# Side chains at the interface of a minibinder and a DUF4124 protein

The surface this binder covers has three parts: a patch of strands, a loop rich in proline and alanine, and a long helix carrying both nonpolar and charged residues. They belong to a DUF4124 domain-containing protein from the Telluria group. The binder is a 74-residue miniprotein that meets this surface with two helices.

Target sequence: MKPLPLLLLAMALPAGAQALHKCTIDGKVSYSQQPCEKGVASTIEVPAAPAPDPAAAANLKRQERDAEKLASQRRKREAREERESLAEARAVASHNKKCKKLQMQHKWAEEDARGATLQNTERAKQKAKRAADMYQLECGG

Starting binder sequence: SKQFEYGLLIYAAQLSTFIQKTEADLKARKKEAKKVGDKDDELAAELKDDIKKLENVIKKAQAALDRAEEILAQ

Computed backbone of the complex, before any changes:
């Protein structure tokens, strides 16, 4: 039994001020808790967890809900399309299996007709003709 | 005041993160729409609608970020 190494990093997370990175790319400003990848960077010291403006927080929550609604609608669409694609794939596979069976039945009936005795040759030819007709009807187009 | 300024900075950072994530989603939807093309009219129409709605969400979020930056620059 191998225990997974749960590295509980006992390092205390600092509870004090945090660095906020102001990133300017082509005159556009953004703010990040991560260092800027590109553009002009400056650092702003911000005390831990200042309360955001309630109206601004409400606007952000509304925007997040709008984006999540779009993601949910997309997931529903994708699930429907997957179900339809699987149903189509199953129908094609079922048809192909049926056609392979009919093809083999036709082949065997043709072989039987070629090997038939004079007494049985007309019955064997008729069976082969029916098998060929079923194969053409279902699989030949 | 400093307390208001700090709150606005955190809000701007949250908006910046949201815009970045939503722009990545928009980019993925546009690539999917190009792949679909005319192969599936219903899917193409749904993707076009998703793209329009995502662009509107980004537009609103960007406007909020721009306003916050205007205040912070004063």
């Amino acid at each position: 039994m191998k225990p997974l190494p749960l590295l509980l990093l006992a390092m205390a997370l600092p509870a004090g001020a945090q660095a906020l990175h102001k990133c300017t790319i082509d005159g556009k400003v953004s703010y990040s808790q991560q260092p800027c990848e590109k553009g002009v960077a400056s650092t702003i010291e911000v005390p831990a967890a200042p309360a955001p403006d309630p109206a601004a927080a409400a606007n952000l929550k509304r925007q997040e809900r709008d984006a999540e609604k779009l993601a949910s609608q997309r997931r529903k669409r994708e699930a429907r399309e997957e179900r339809e694609s699987l149903a189509e794939a199953r129908a094609v596979a079922s048809h192909n299996k049926k056609c392979k069976k009919l093809q083999m039945q036709h082949k065997w009936a043709e072989e039987d007709a070629r090997g038939a005795t004079l007494q049985n040759t007309e019955r064997a030819k008729q069976k082969a003709k029916r098998a060929a007709d079923m194969y053409q009807l279902e699989c030949g187009g | 005041s400093k307390q208001f300024e700090y709150g606005l900075l955190i809000y701007a950072a949250q908006l910046s993160t949201f815009i970045q994530k939503t722009e990545a989603d928009l980019k993925a939807r546009k690539k999917e729409a190009k792949k679909v093309g005319d192969k599936d009219d219903e899917l193409a129409a749904e993707l076009k609608d998703d793209i329009k709605k995502l662009e509107n969400v980004i537009k609103k979020a960007q406007a909020a970020l721009d306003r916050a930056e205007e205040i912070l620059a004063q």

All structures and binding outcomes here are computer predictions, not measurements. Each variant is compared with the parent sequence, the best design up to that point.

## 1. E69->L

E69, on binder helix 2, forms a salt bridge with target K22, rests against V29 and hydrogen-bonds to Y31. In the E69->L variant, predicted recognition of the target is poorer. The model cannot place this binder reliably. Leucine can make neither polar bond, which may explain the loss.

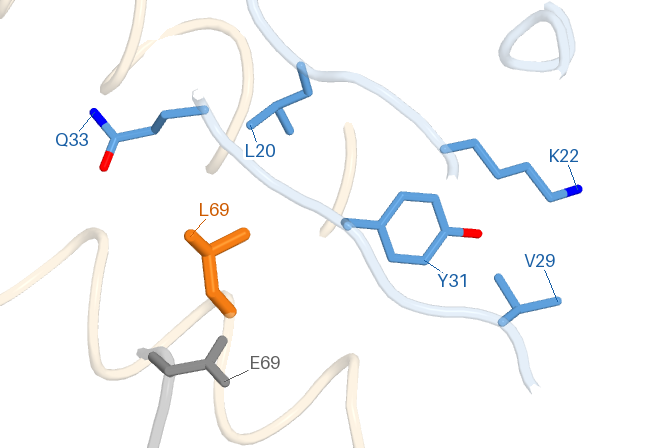
E69->L, with the old side chain in gray, the new one in orange, and target L20, K22, V29, Y31 and Q33 in blue. Only one of the repeated predictions is pictured each time, with dashes for its possible hydrogen bonds; the text goes by what most predictions agree on, which may be fewer bonds.

## 2. Y6->R

Y6, early in binder helix 1, lies against target V46, P47 and P50. Upon Y6->R, the complex is predicted to form less readily, and no dependable arrangement emerges. Valine and proline offer a nonpolar surface that probably suits an aromatic ring better than a flexible, charged arginine.

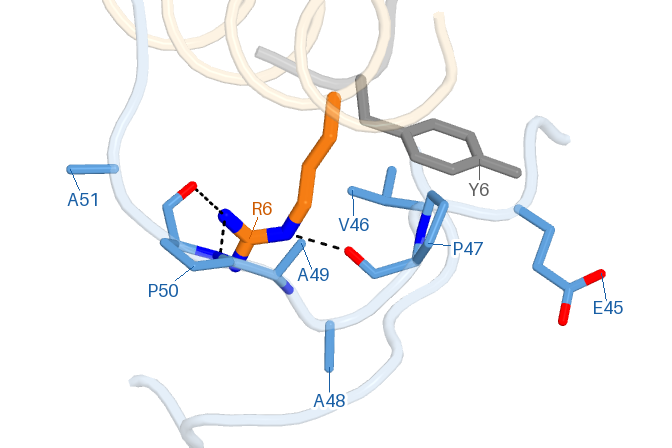
Y6->R beside the target stretch from E45 to A51.

## 3. R29->T

R29, on binder helix 1, presses against target R74, bringing two positive charges together. For R29->T, the call on predicted binding is far better. Threonine only grazes R74. Elsewhere, binder Y11, L15 and A28 gain contacts with target P52, L60 and R74, respectively, while I10 leaves P50 and Q14 leaves L60. Binder E32 also no longer sits near the like charge of target E78.

Relief of charge repulsion is the likely cause, though the wider resettling may contribute. This variant becomes the parent sequence.

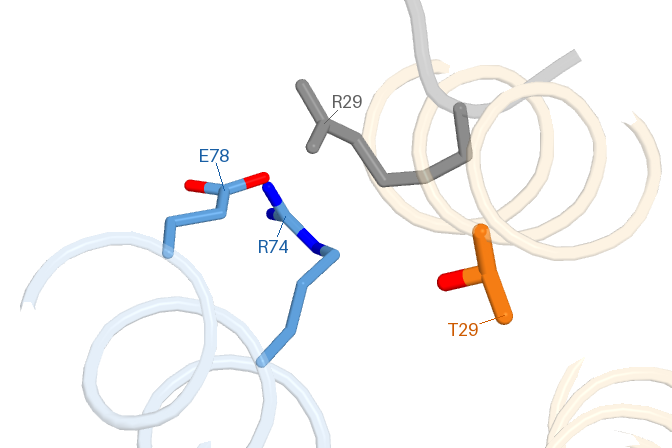
R29->T with target R74 and E78.

## 4. G7->A

G7, on binder helix 1, makes only glancing contact with target P50 and P52. With G7->A, predicted binding stays put. Alanine brushes A49, P50 and A51, apparently burying too little surface to matter. The parent sequence keeps glycine.

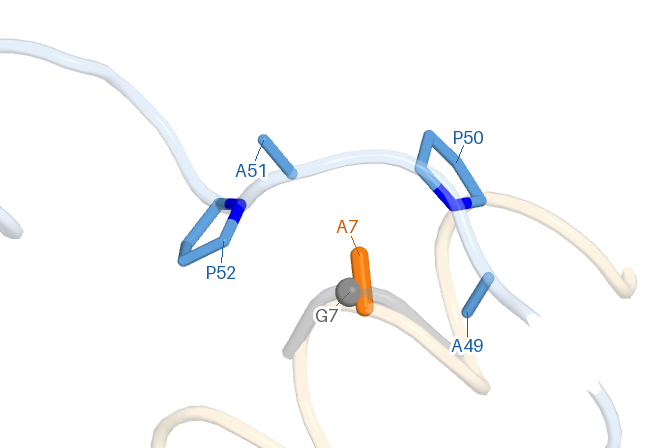
G7->A beside target A49, P50, A51 and P52.

## 5. F18->Y

F18, on binder helix 1, sits among L60, Q63, E64 and A67 of the target helix. In the F18->Y variant, modelled recognition is far poorer, and the binder has no trustworthy placement. Tyrosine adds only a hydroxyl, so the site may lack either the room or a hydrogen-bond partner for it.

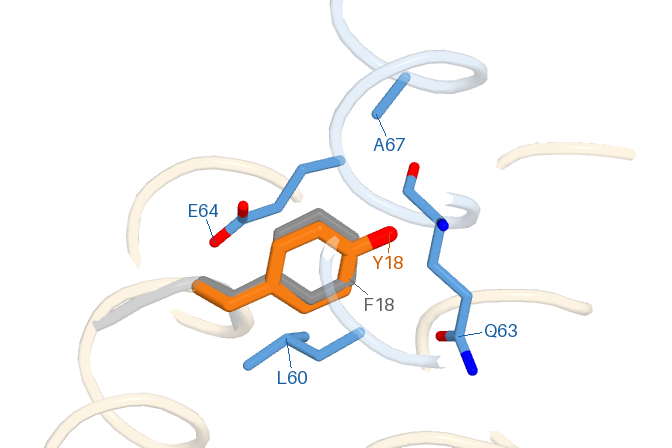
F18->Y laid onto the pose of the parent sequence, with target L60, Q63, E64 and A67.

## 6. A28->Y

A28, on binder helix 1, touches target R74. Upon A28->Y, the complex is expected to form far less readily. Yet the tyrosine reaches both R74 and E78, hydrogen-bonding to the latter, and binder D50 replaces E32 as the salt-bridge partner of target R77.

Binder Y11 and L15 lose the contacts they gained with R29->T, while I10 and Q14 recover their old ones. The bulky ring plausibly pushes the helix out of a better seating. A new hydrogen bond does not guarantee a better interface.

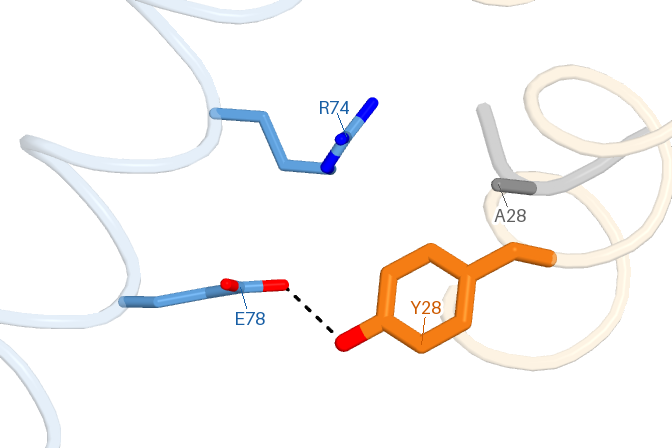
A28->Y with target R74 and E78.

## 7. L54->V

L54, on binder helix 2, fits against target A67 and L70. For L54->V, the computed verdict is far worse, with no reliable complex to inspect. Valine is also nonpolar, but it is shorter and less favorable in a helix, so lost reach or a less stable helix could be responsible.

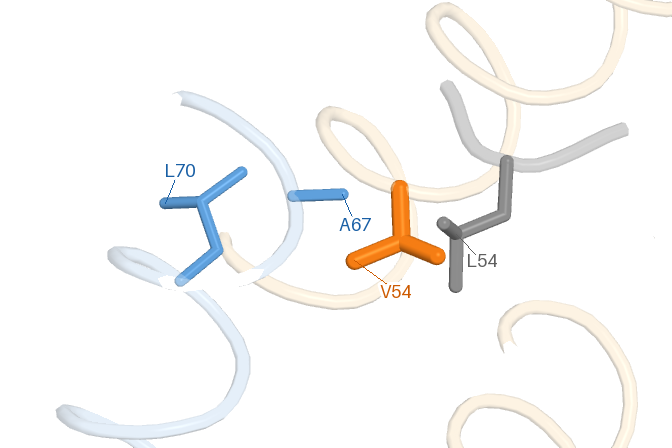
L54->V with target A67 and L70.

## 8. L9->I

L9, on binder helix 1, contacts target Y31 and I44. What happens to predicted binding with L9->I is that it goes up. Isoleucine keeps Y31 but lets go of I44. Binder F4 and L8 now meet target P52 in place of Y11, and binder A13 gains S32, while binder A12 and S16 loosen from Y31 and S30, respectively.

Branching closer to the backbone may let the helix settle more favorably on the strands and loop, although no single contact explains the gain. The parent sequence now carries R29->T + L9->I.

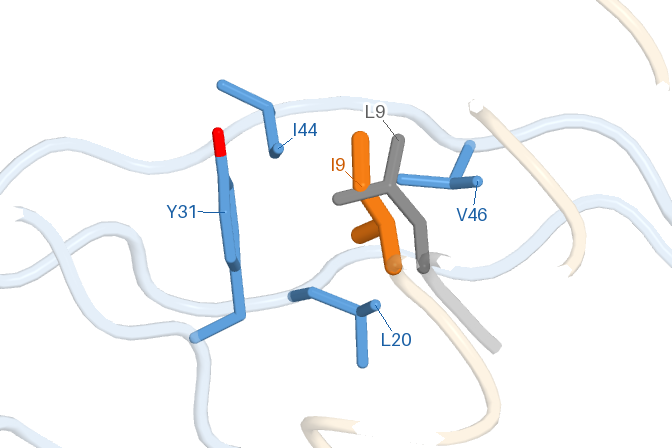
L9->I with target L20, Y31, I44 and V46.

## 9. A12->E

A12, on binder helix 1, scarcely reaches target Y31. In the A12->E variant, predicted recognition is intact. Glutamate leans on Y31 and hydrogen-bonds to its backbone, while binder E69 loses contact with target S30. The gain and loss may cancel, and the mutation is not kept.

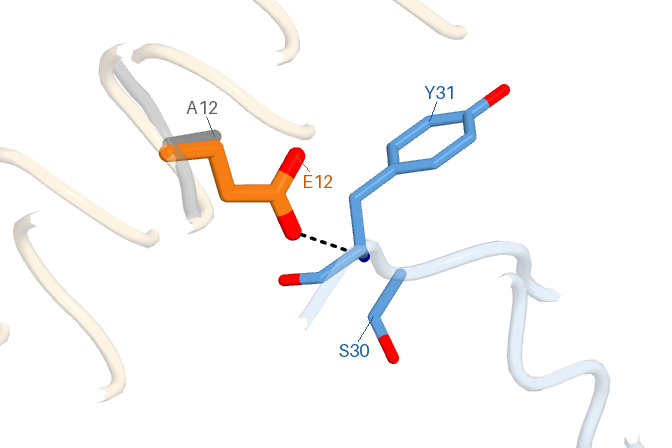
A12->E with target S30 and Y31.

## 10. Q3->E

Q3, at the start of binder helix 1, rests on target P50. Upon Q3->E, the modelled complex forms about as readily. Glutamate makes the same contact, suggesting that this position is indifferent to the added charge. Q3 stays.

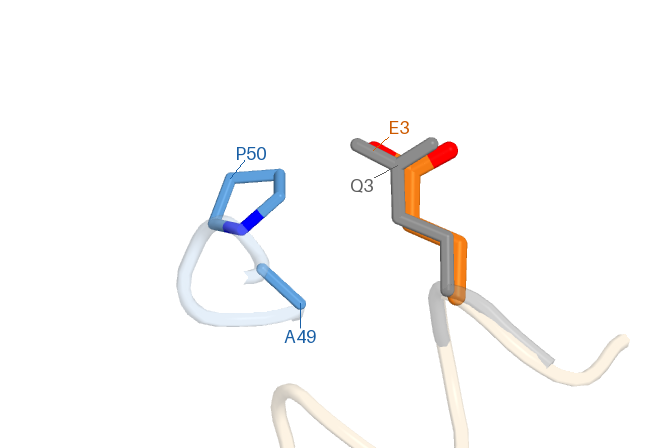
Q3->E with target A49 and P50.

## 11. Q20->K

Q20, on binder helix 1, lies just within reach of target Q34 and E37. For Q20->K, the prediction is no real difference. Lysine skims S32, Q34 and E37 without forming a salt bridge, which may be why its charge brings no benefit. Binder I10 gains target A48, and binder T17 loses its packing against target Q33. The parent sequence is unchanged.

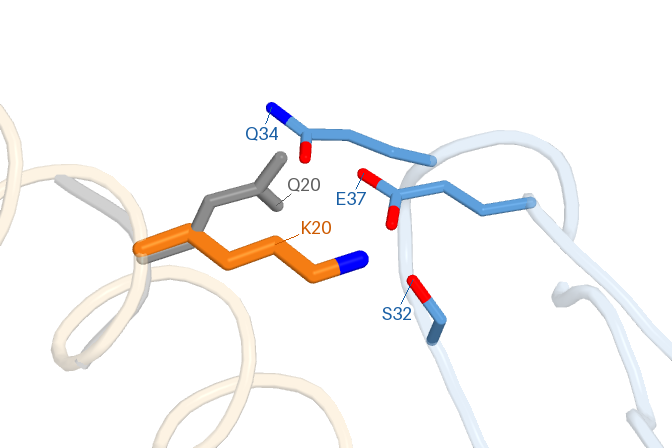
Q20->K with target S32, Q34 and E37.

## 12. S16->N

In the parent sequence, S16 of binder helix 1 lightly touches target Y31 and S32. With S16->N, expected binding holds steady. Asparagine hydrogen-bonds to the backbone of Y31, while binder T17 loosens from target Q33. A surface hydrogen bond often just replaces one to water, which may be the case here. Serine is retained.

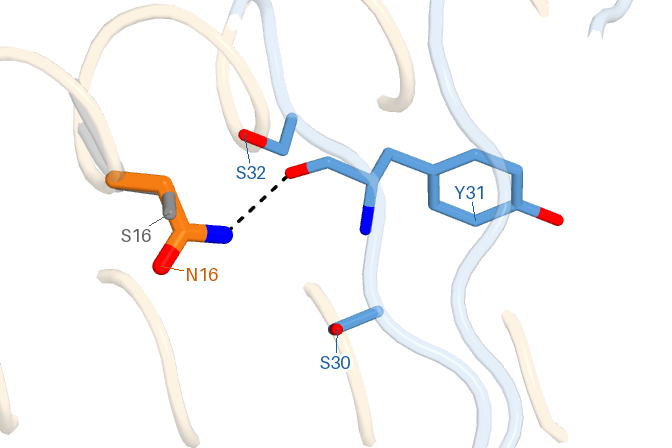
S16->N with target S30, Y31 and S32.

## 13. D25->Y

D25, on binder helix 1, forms a salt bridge with target R74. In the D25->Y variant, computed recognition is much the same. The ring spreads over target A67, E68 and A71, and binder T17 again eases off Q33. New packing may offset the lost salt bridge, or that bridge may contribute little. The mutation is not carried forward.

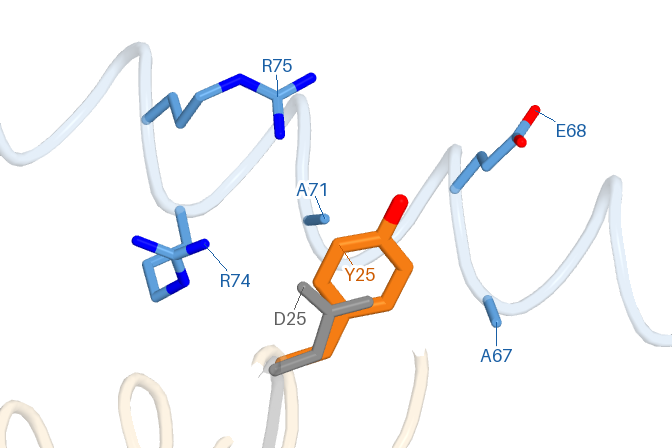
D25->Y with target A67, E68, A71, R74 and R75.

## 14. E32->Q

E32, on binder helix 1, pairs with target R77 but also sits near the negative E81. Upon E32->Q, the complex is predicted to form as readily as before. Glutamine lies against R77 and hydrogen-bonds to it, while binder V57 loses target Q63. Removing the charge probably gives up an attraction and a repulsion together. E32 remains.

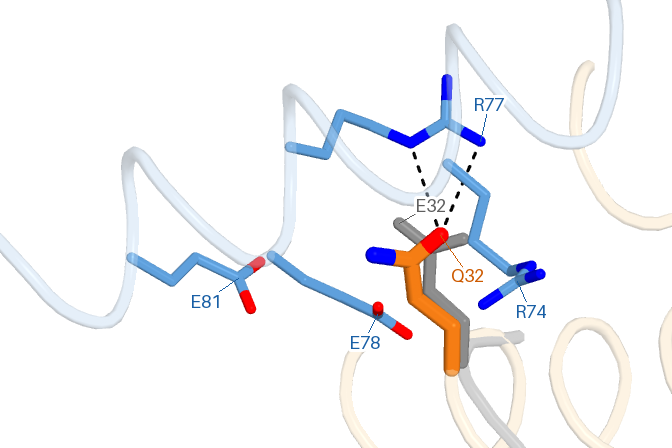
E32->Q with target R74, R77, E78 and E81.

## 15. F18->L

Binder F18 still contacts target L60, Q63, E64 and A67. For F18->L, the computed call is a tie, so phenylalanine stays. Leucine keeps only Q63 and E64, and binder T17 no longer rests on Q33. However, binder Y11, Q14 and K53 pick up target P52, L60 and L70, respectively, perhaps in compensation. Taken with F18->Y, this suggests that the site accepts a smaller nonpolar group more easily than a longer one with a polar tip.

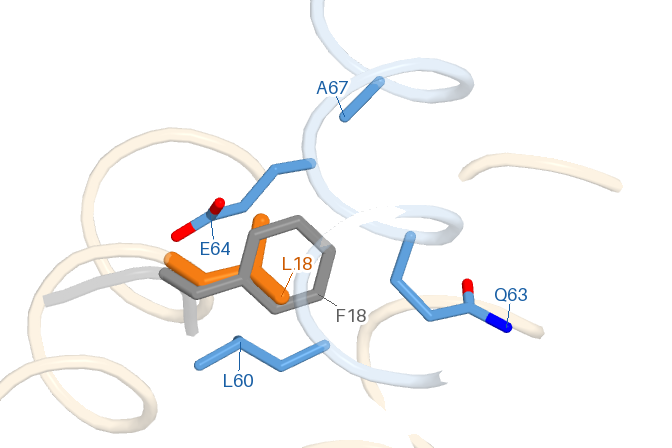
F18->L with target L60, Q63, E64 and A67.

## 16. D50->I

D50, on binder helix 2, lies against target L70. What happens to predicted binding with D50->I is that it falls sharply, and the model settles on no convincing complex. The L70 contact does not explain this, since isoleucine should suit a leucine neighbor. Aspartate pairs with target R77 in the starting design, so its charge may matter near this positive patch.

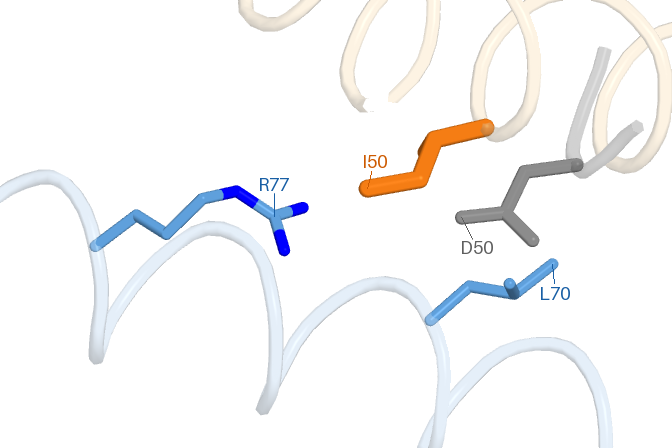
D50->I with target L70 and R77.

## 17. D25->E

Binder D25 has target R74 as its salt-bridge partner. In the D25->E variant, predicted recognition is essentially unchanged. The longer glutamate keeps the bridge and adds packing against A71 and R74. Aspartate, glutamate and tyrosine fare alike, so the position appears permissive. The parent sequence keeps D25.

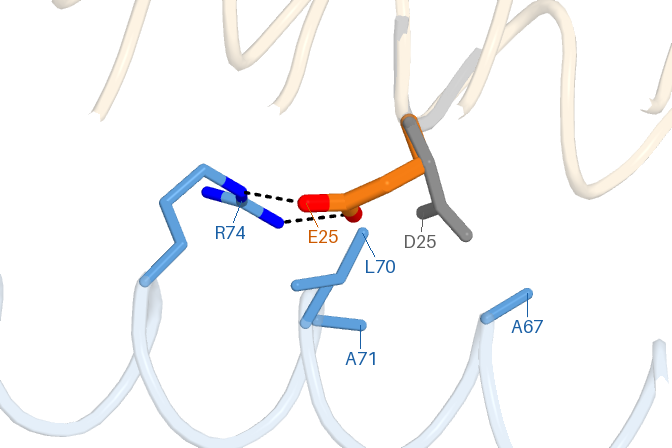
D25->E with target A67, L70, A71 and R74.

## 18. T22->L

T22, on binder helix 1, has only marginal contact with target A67. Upon T22->L, the complex is expected to form about as readily. Leucine also merely grazes A67, and binder T17 loses its packing on target Q33. The extra nonpolar surface seems to find little to cover, and the mutation is not adopted.

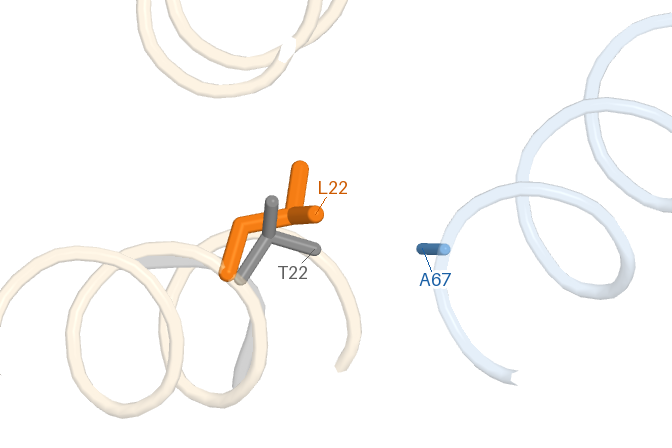
T22->L with target A67.

## What this target wants from a binder

The best design carries R29->T + L9->I and is predicted to bind far better than the starting binder, with a confidently modelled interface.

Final binder sequence: SKQFEYGLIIYAAQLSTFIQKTEADLKATKKEAKKVGDKDDELAAELKDDIKKLENVIKKAQAALDRAEEILAQ

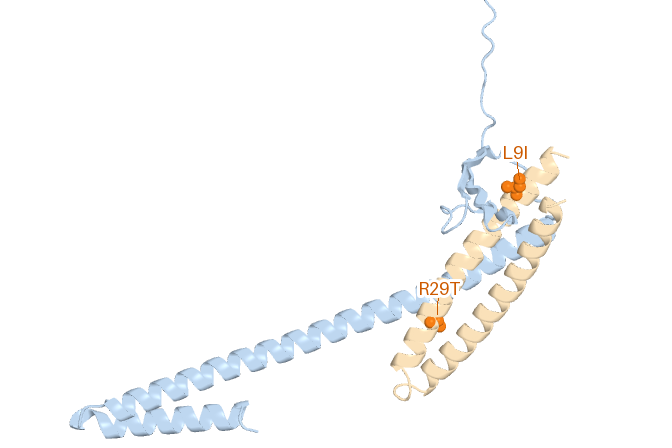
The final complex, with the target in pale blue, the binder in pale orange, and the changed side chains I9 and T29 as orange spheres.

Over the target's strands and loop, the predictions favor largely nonpolar packing: tyrosine over arginine at binder position 6, against V46 and P47, and isoleucine over leucine at position 9, against Y31. Binder position 69, however, does better with glutamate than with leucine.

Along the target helix from L60 to L70, they favor nonpolar side chains of suitable shape: phenylalanine or leucine at binder position 18, and leucine at 54. Even the conservative F18->Y and L54->V carry large predicted costs.

Near target R74 and R77, they favor a small residue at binder position 28, aspartate at 50, and neutral threonine at 29, which gives the largest predicted gain. The things to avoid here are a bulky ring at 28, isoleucine at 50 and a positive charge at 29 facing R74. The mutations tried at binder positions 3, 7, 12, 16, 20, 22, 25 and 32 leave predicted binding about the same, even when they add contacts.